Target, heat shock protein HspQ from Planctomycetota: MRKVEGDSMTGGDDEIFDDLPRFVPGQLVRHRRYGYRGVVVDFDMRCQADDDWYRSNRTQPDRDQPWYHVLADGSSAVTYAAESSLEDDVISAPVRHPVVDRFFEPFDSGAGRYDRNDQPWQGWMQS

Starting nanobody binder, numbered sequentially along the chain: QVQLVESGGGLVQPGRSLRLSCAASGYSIGRFSMAWYRQAPGKQRELVASIDYLGSIDYADSVKGRFTISRDNGKNTVYLQMNSLKPEDTAVYYCNVPDDIYWGQGTQVTVSS

The predicted pose of the binder on its target:
């Protein structure tokens, strides 16, 4: 819907400490440290990982930010990454993942993104 | 049929060596950062070694100088060469894409005199 506005949707100088996520389901992202690209399938407004998983995370990004479930391109991996760990993907190409077609309409090459369908995401598993 | 399978674990005496393998099928492992983790009974899972998609390598302080991570893109496999093994290295070892929420069965390494 807001495809035409890449600049600012908040109307200038409103510095709202907005709890909205920076990325949305269907958006392509890249991991700043590990370099994989993928598509966001879902997100949490705060980290939902248990303490054991979080402590094993090398960088331990702040839990009090959005965290994203990502289908990593060219793999079966489903990663969990903090907003601070992700950036926009600039390649704008489809993601190869065994379950991408389950959760998304076909890749929109004109927009460089996917559109989420109605299939619920239940992929996070507590260890 | 996309998976990572760890192998090469076993029972060895202190001071000996083992080489773990992480074989991938259904995708090209050389395009990813890959990591080895380990978990001993009653302890937290820890990162042991990683190789990023550009070939840069990182190790946990406890294994530096003794363990070597490597990647063979032709065999679609990541290795962990473990030298000078100590009883403290006893654990199940797992191979993953970093931050993957799913874990395989791992491969057991036991170092006992």
């Amino acid at each position: 819907m807001r495809k035409v506005e890449g600049d600012s949707m908040t109307g200038g100088d409103d510095e709202i400490f907005d709890d909205l996520p920076r990325f949305v389901p269907g958006q392509l992202v890249r991991h700043r440290r590990y370099g994989y690209r993928g598509v966001v399938v879902d997100f949490d407004m705060r980290c939902q990982a248990d303490d054991d998983w979080y402590r094993s995370n090398r960088t331990q990004p702040d839990r009090d930010q959005p965290w994203y479930h990502v289908l990593a391109d060219g793999s079966s991996a489903v990663t969990y990454a903090a907003e601070s760990s992700l950036e926009d993907d600039v390649i704008s190409a489809p993601v190869r993942h065994p379950v991408v077609d389950r959760f998304f309409e076909p890749f929109d090459s004109g927009a460089g993104r996917y559109d989420r369908n109605d299939q619920p995401w239940q992929g996070w598993m507590q260890s | 049929q996309v998976q990572l399978v760890e192998s090469g674990g076993g029972l060895v005496q202190p001071g000996r060596s083992l080489r773990l393998s992480c074989a991938a099928s259904g995708y090209s492992i050389g395009r990813f950062s890959m990591a080895w983790y380990r978990q001993a009974p009653g302890k937290q899972r820890e990162l042991v070694a990683s190789i990023d998609y550009l070939g840069s390598i990182d190790y946990a302080d406890s294994v530096k100088g003794r363990f070597t991570i490597s990647r063979d893109n032709g065999k679609n496999t990541v290795y962990l060469q473990m030298n000078s093994l100590k009883p403290e290295d006893t654990a199940v070892y797992y191979c993953n894409v970093p931050d993957d929420i799913y874990w395989g069965q791992g491969t057991q390494v036991t170092v006992s005199s």

All structures and outcomes here were predicted by computation, and none was checked by experiment.

## Mutant 1: F32I+D99G+Y102W

The starting binder served as the reference. Its CDR1 residue Phe32 lay against target Tyr36, Asp73, Gly74 and Ser75. In CDR3, Asp99 touched target Trp53 and hydrogen-bonded to Asn57, while Tyr102 met target Val78 and Met125. With the three swaps, the modelled interaction got weaker.

Ile32 reached only target Tyr36, Gly99 kept just a backbone hydrogen bond with target Tyr80, and Trp102 shifted to target Gln126. Lost packing may have outweighed a new hydrogen bond from binder Tyr53 to target Arg30.

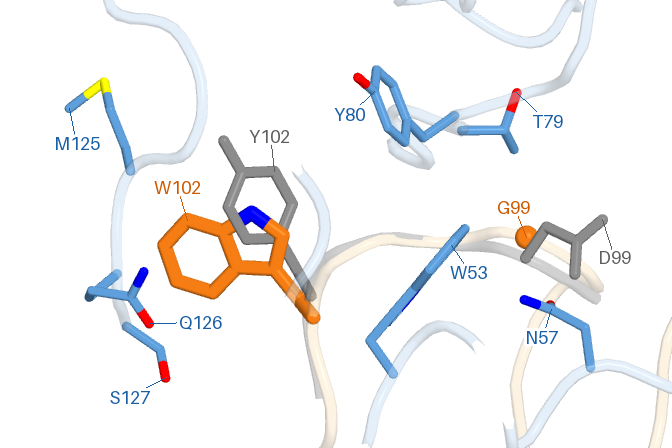
D99G and Y102W, with old side chains gray, new ones orange, and target residues including Trp53, Asn57 and Gln126 blue. Throughout, dashed lines are the polar contacts of just the one model drawn; the description keeps to bonds found in a majority of the models.

## Mutant 2: S33W+Y102F

Ser33 in CDR1 touched target Tyr34 and hydrogen-bonded to its backbone; Tyr102 rested on target Val78 and Met125. This pair weakened the modelled interaction.

Trp33 kept the contact without the hydrogen bond, Phe102 met target Val78, Gln126 and Ser127, and binder Phe32 lost target Gly74. The bulky indole may have disturbed CDR1.

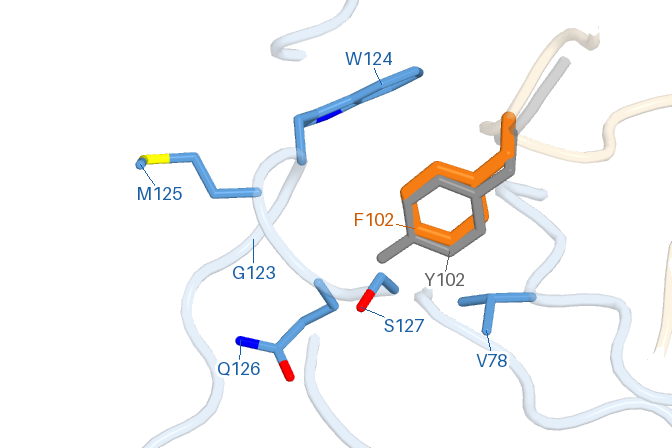
Y102F beside target Val78 and the stretch from Gly123 to Ser127.

## Mutant 3: D99G+D100N

Both swaps removed CDR3 acids. Asp99 had contacted target Trp53, Asn57 and Tyr80, and Asp100 target Ala77 and the Val78 backbone. The modelled interaction got stronger, and this mutant became the reference.

Gly99 retained the backbone bond with target Tyr80. Asn100 kept the aspartate's contacts and added a hydrogen bond from its own backbone to target Trp53. Glycine's flexibility, or having less charge to bury, may have helped the loop settle, although neither swap was tested alone.

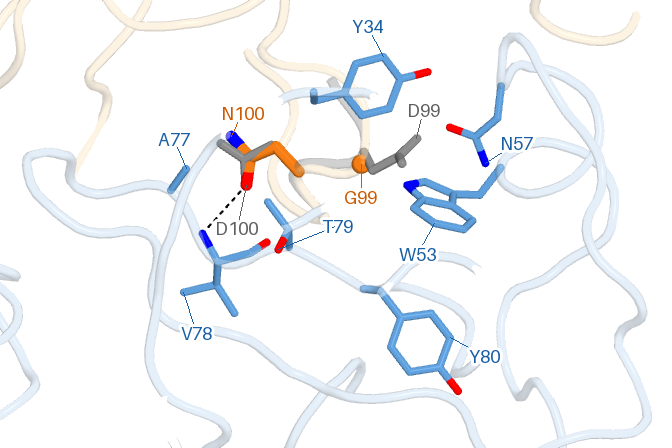
D99G and D100N with target Trp53, Asn57, Ala77, Val78 and Tyr80.

## Mutant 4: G26E+G99S

Gly26 in CDR1 only grazed target Gly74 and Ser75, and Gly99 paired with the backbone of target Tyr80. Giving both side chains left the modelled interaction weaker.

Glu26 stayed peripheral, while Ser99 kept the pairing and also touched target Thr79. Either position may have needed a backbone shape that glycine adopts more easily.

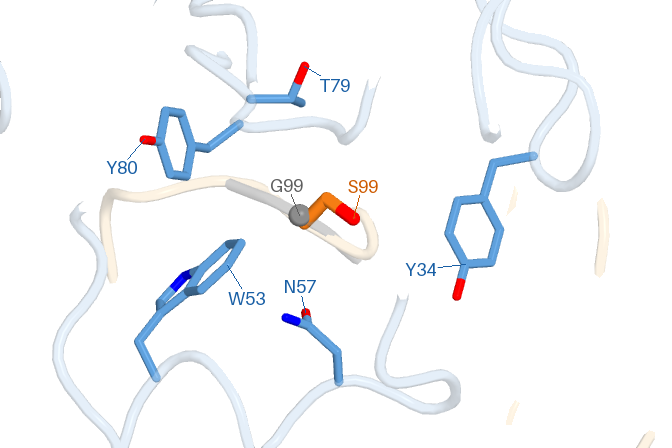
G99S near target Tyr34, Thr79 and Tyr80.

## Mutant 5: S28T+M34L+D58N

In CDR1, Ser28 brushed target Gly74 and Met34 had no consistent partner on the target. Asp58 in CDR2 formed a salt bridge with target Arg58. The modelled interaction was essentially unchanged, and the reference stayed.

Thr28 and Leu34 added no contacts, and Asn58 lay against target Arg58 without the charge pairing. That bridge seemed to contribute little, as is common near solvent.

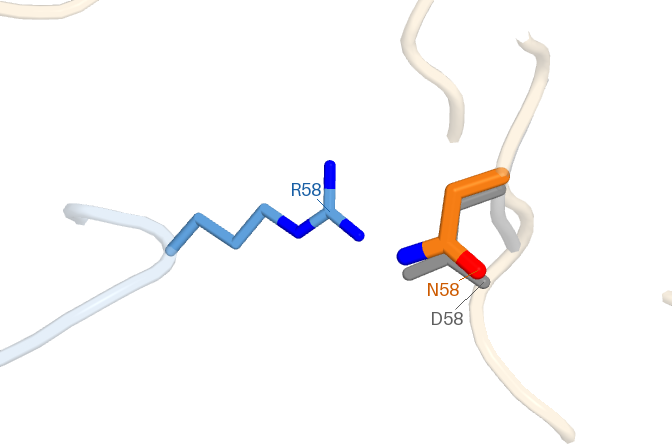
D58N opposite target Arg58.

## Mutant 6: D58N+N100S

Asp58 had paired with target Arg58, while Asn100 touched target Ala77 and hydrogen-bonded to target Trp53 and the Val78 backbone. Here the modelled interaction became much weaker.

Asn58 again gave up the salt bridge, and Ser100 held only its backbone bond to target Trp53. Since D58N had been tolerated in mutant 5, N100S was the likelier cause, with serine perhaps too short to reach target Ala77 and Val78.

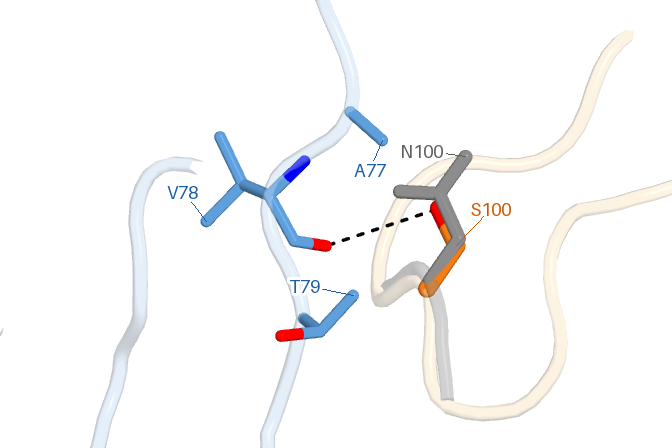
N100S alongside target Ala77, Val78 and Thr79.

## Mutant 7: Y53S+I101Q

Tyr53 in CDR2 covered target Tyr34 and Gly35. Ile101 in CDR3 paired with the backbone of target Val78 and nestled against Val78 and Trp124. A far weaker modelled interaction followed.

Ser53 lost steady contact. Gln101 kept the old partners, reached target Tyr80 and hydrogen-bonded to target His69 and the Thr79 backbone. These gains probably could not repay removing an aromatic ring, placing an amide among hydrophobic groups, or both.

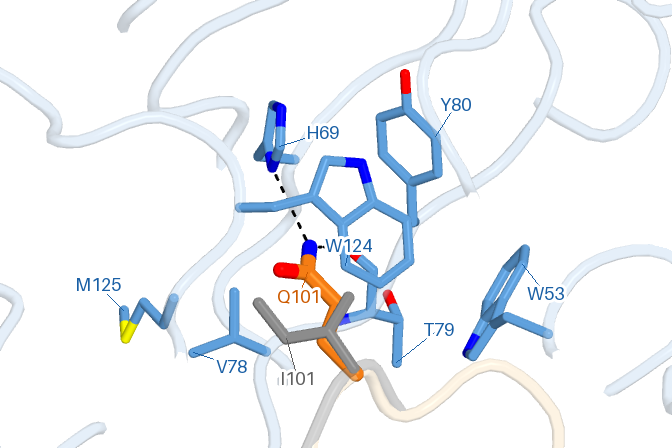
I101Q among target His69, Val78, Thr79, Tyr80 and Trp124.

## Mutant 8: S33F+Y53D+P98V

Binder Ser33, Tyr53 and Pro98, one from each CDR, all touched target Tyr34. Swapping them together weakened the modelled interaction sharply.

Phe33 and Val98 still met that tyrosine, but Asp53 made no lasting contact. As in mutant 7, losing the ring of binder Tyr53 was a plausible cause, though bulk at position 33 could also have hurt.

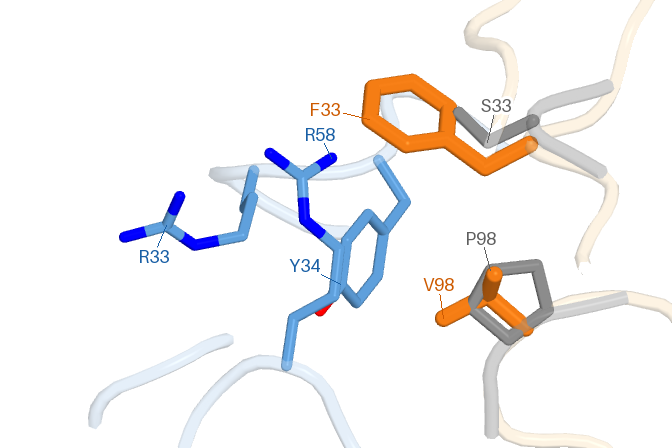
S33F and P98V with target Arg33, Tyr34 and Arg58.

## Mutant 9: S28T+D58N+P98V

Ser28 had skimmed target Gly74, Asp58 bridged to target Arg58, and Pro98 leaned on target Tyr34. The modelled interaction held about level, so the swaps were not kept.

Thr28 had no steady contact, Asn58 replaced the salt bridge with a hydrogen bond, and Val98 stayed on target Tyr34. Valine, compact and nonpolar, appeared an adequate substitute for proline.

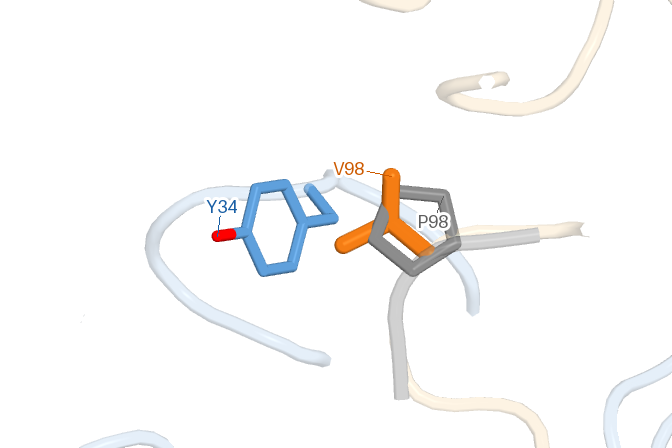
P98V next to target Tyr34.

## Mutant 10: Y53Q+G99Y+I101L

In the reference, Tyr53 sat on target Tyr34 and Gly35, Gly99 bonded to target Tyr80, and Ile101 touched target Val78 and Trp124. This mutant's modelled interaction was much weaker.

Gln53 traded packing for a hydrogen bond to the backbone of target Tyr34. Tyr99 reached target Tyr34, Trp53, Asn57 and Thr59, while the Leu101 side chain met only target Tyr80. Lost packing at 53 and 101, or crowding at 99, may have outweighed the additions.

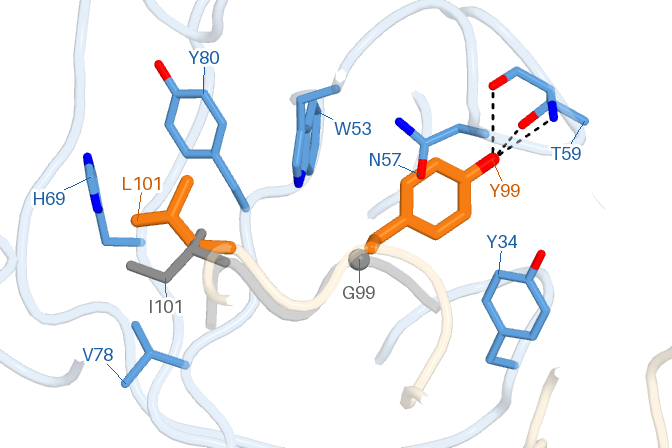
G99Y and I101L amid target Tyr34, Trp53, Thr59, Val78 and Tyr80.

## Mutant 11: I101Y+Y102F

At the end of CDR3, Ile101 contacted target Val78 and Trp124, and Tyr102 target Val78, Gln126 and Ser127. The modelled interaction came out weaker.

Tyr101 hydrogen-bonded to target His69 and spread over a patch including Tyr80, Trp121 and Trp124, but Phe102 scarcely reached target Gln126. The larger residue may have displaced its neighbour, or the hydroxyl at 102 may have mattered.

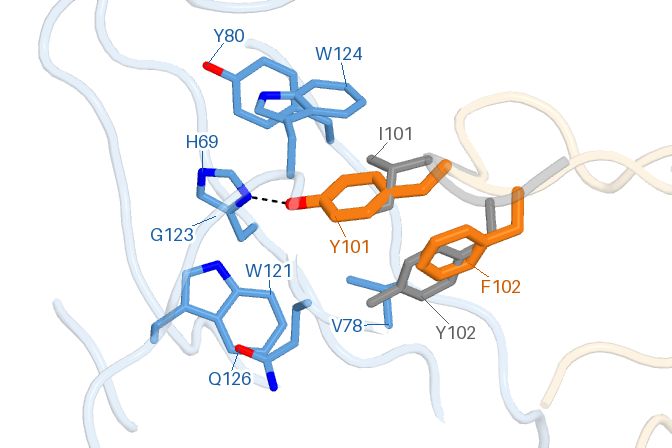
I101Y and Y102F with target His69, Val78, Trp124 and Gln126.

## Mutant 12: F32S+G99K+Y102S

Phe32 had rested on target Tyr36, Gly74 and Ser75, Gly99 had paired with target Tyr80, and Tyr102 had met target Val78, Gln126 and Ser127. The swaps made the modelled interaction far weaker.

The binder could not be placed reliably, so its contacts were unknown. Removing two aromatic rings while inserting a long, charged side chain plausibly spoiled the fit.

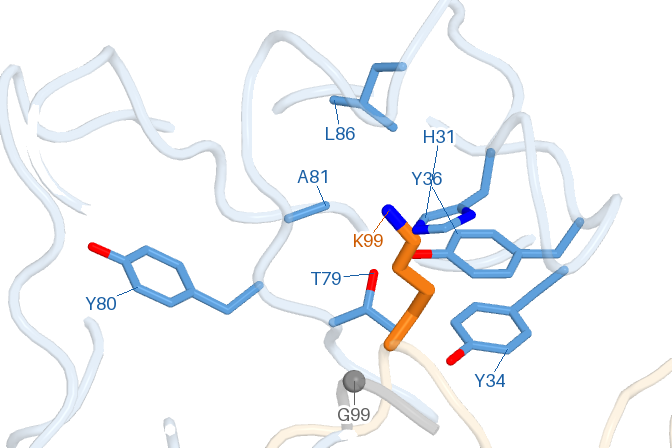
G99K overlaid on the reference pose, near target His31, Tyr34, Tyr36 and Tyr80.

## Mutant 13: Y27R+I101F

Tyr27 in CDR1 lay against target Ser75, and Ile101 against target Val78 and Trp124. The modelled interaction weakened greatly.

No dependable arrangement emerged, leaving no contacts to explain the result. Either the new charge at 27 or the rigid ring at 101 could have contributed.

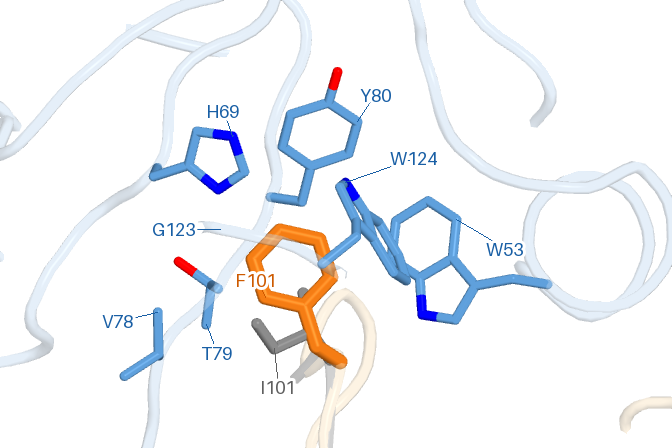
I101F superimposed on the reference pose, with target His69, Val78, Tyr80 and Trp124.

## Mutant 14: Y27L+G99N

Tyr27 had touched target Ser75, and Gly99 had made only its backbone bond with target Tyr80. The result was a much weaker modelled interaction.

Leu27 preserved its contact, while Asn99 added hydrogen bonds to target His31 and Asn57 and touched target Tyr34 and Thr79. These contacts did not explain the loss, though strain from replacing glycine was possible.

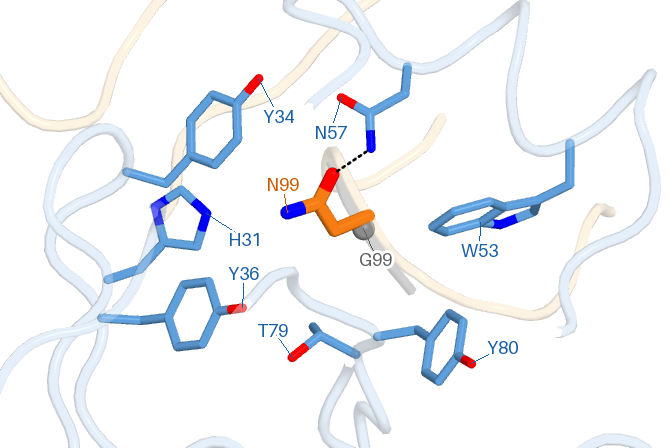
G99N surrounded by target His31, Tyr34, Asn57, Thr79 and Tyr80.

## Mutant 15: Y27F+P98F+G99T

Binder Tyr27, Pro98 and Gly99 contacted target Ser75, Tyr34 and Tyr80, respectively. With all three replaced, the modelled interaction got far weaker.

The binder's position was too uncertain to assign contacts. A large ring beside a branched threonine may have distorted CDR3 where it paired with the target.

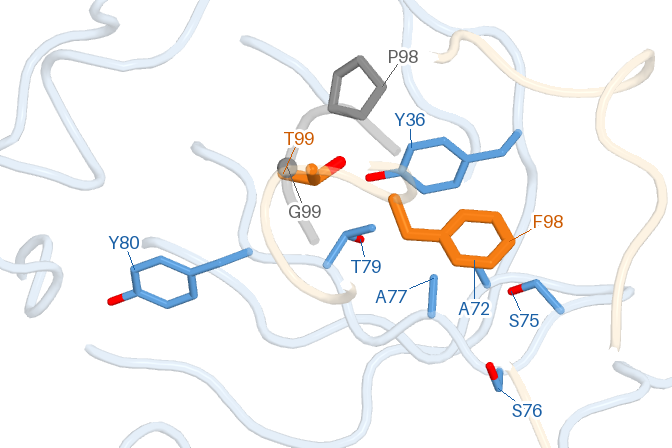
G99T and P98F laid onto the reference pose, near target Tyr36, Ala77, Thr79 and Tyr80.

## Mutant 16: Y27T+S28T+P98V

Tyr27 rested on target Ser75, Ser28 hardly reached target Gly74, and Pro98 touched target Tyr34. The modelled interaction grew stronger, and all three swaps were carried forward.

Thr27 kept target Ser75 and hydrogen-bonded to the Ser76 backbone. Binder Thr28 and Gly26 formed backbone bonds with target Gly74 and Ser76, respectively. Val98 stayed on target Tyr34, and binder Phe32 gained target Ala72. Threonine favors extended backbones and may have aligned CDR1 with this target loop. S28T and P98V had brought no gain alongside D58N in mutant 9, which pointed toward Y27T without isolating it.

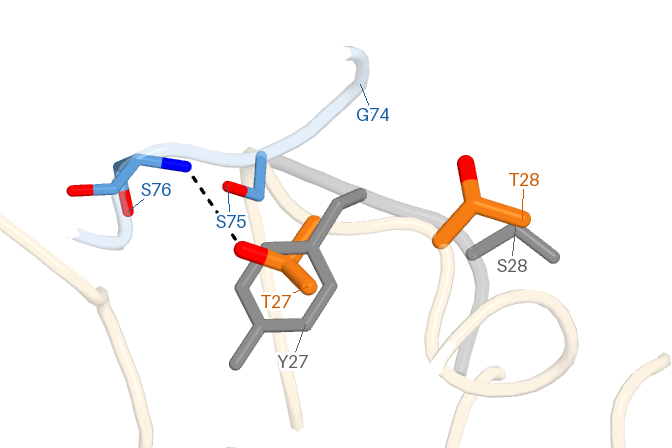
Y27T and S28T along target Gly74, Ser75 and Ser76.

## The final design

Mutant 16 was the best overall, carrying Y27T+S28T+P98V+D99G+D100N: QVQLVESGGGLVQPGRSLRLSCAASGTTIGRFSMAWYRQAPGKQRELVASIDYLGSIDYADSVKGRFTISRDNGKNTVYLQMNSLKPEDTAVYYCNVVGNIYWGQGTQVTVSS

Its modelled interaction was far stronger than the starting binder's, and its interface was predicted with confidence.

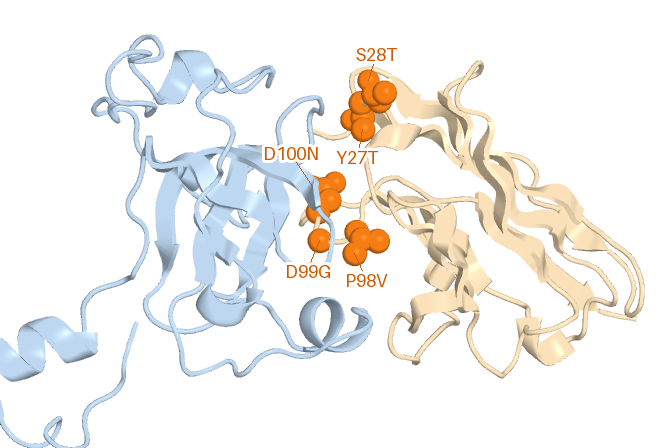
The whole final complex, with the target pale blue, the binder pale orange and side chains that differ from the start as orange spheres.

## What the predictions favored

The predictions favored backbone pairing along target Gly74 to Tyr80. In CDR3, binder positions 99 and 101 paired with target Tyr80 and Val78. This worked best with glycine at 99, a neutral asparagine at 100, and hydrophobic isoleucine at 101 against target Val78, Tyr80 and Trp124. In CDR1, Gly26 followed by two threonines suited target Gly74 to Ser76.

Around this core, the preferred binder kept aromatics: Phe32 on target Tyr36, Tyr53 on target Tyr34, and Tyr102 on target Val78 and the C-terminal tail. Position 98 accepted proline or valine, and the charge at binder position 58 appeared dispensable.

Since swaps always came in groups, the warnings were inferences. The predictions argued against replacing Gly99, shortening Asn100, exchanging Ile101, adding bulk at 33 or stripping those aromatics. Extra side-chain contacts at 99 and 101 repeatedly accompanied a weaker modelled interaction, so a well-fitted backbone seemed to matter more than touching more of the target.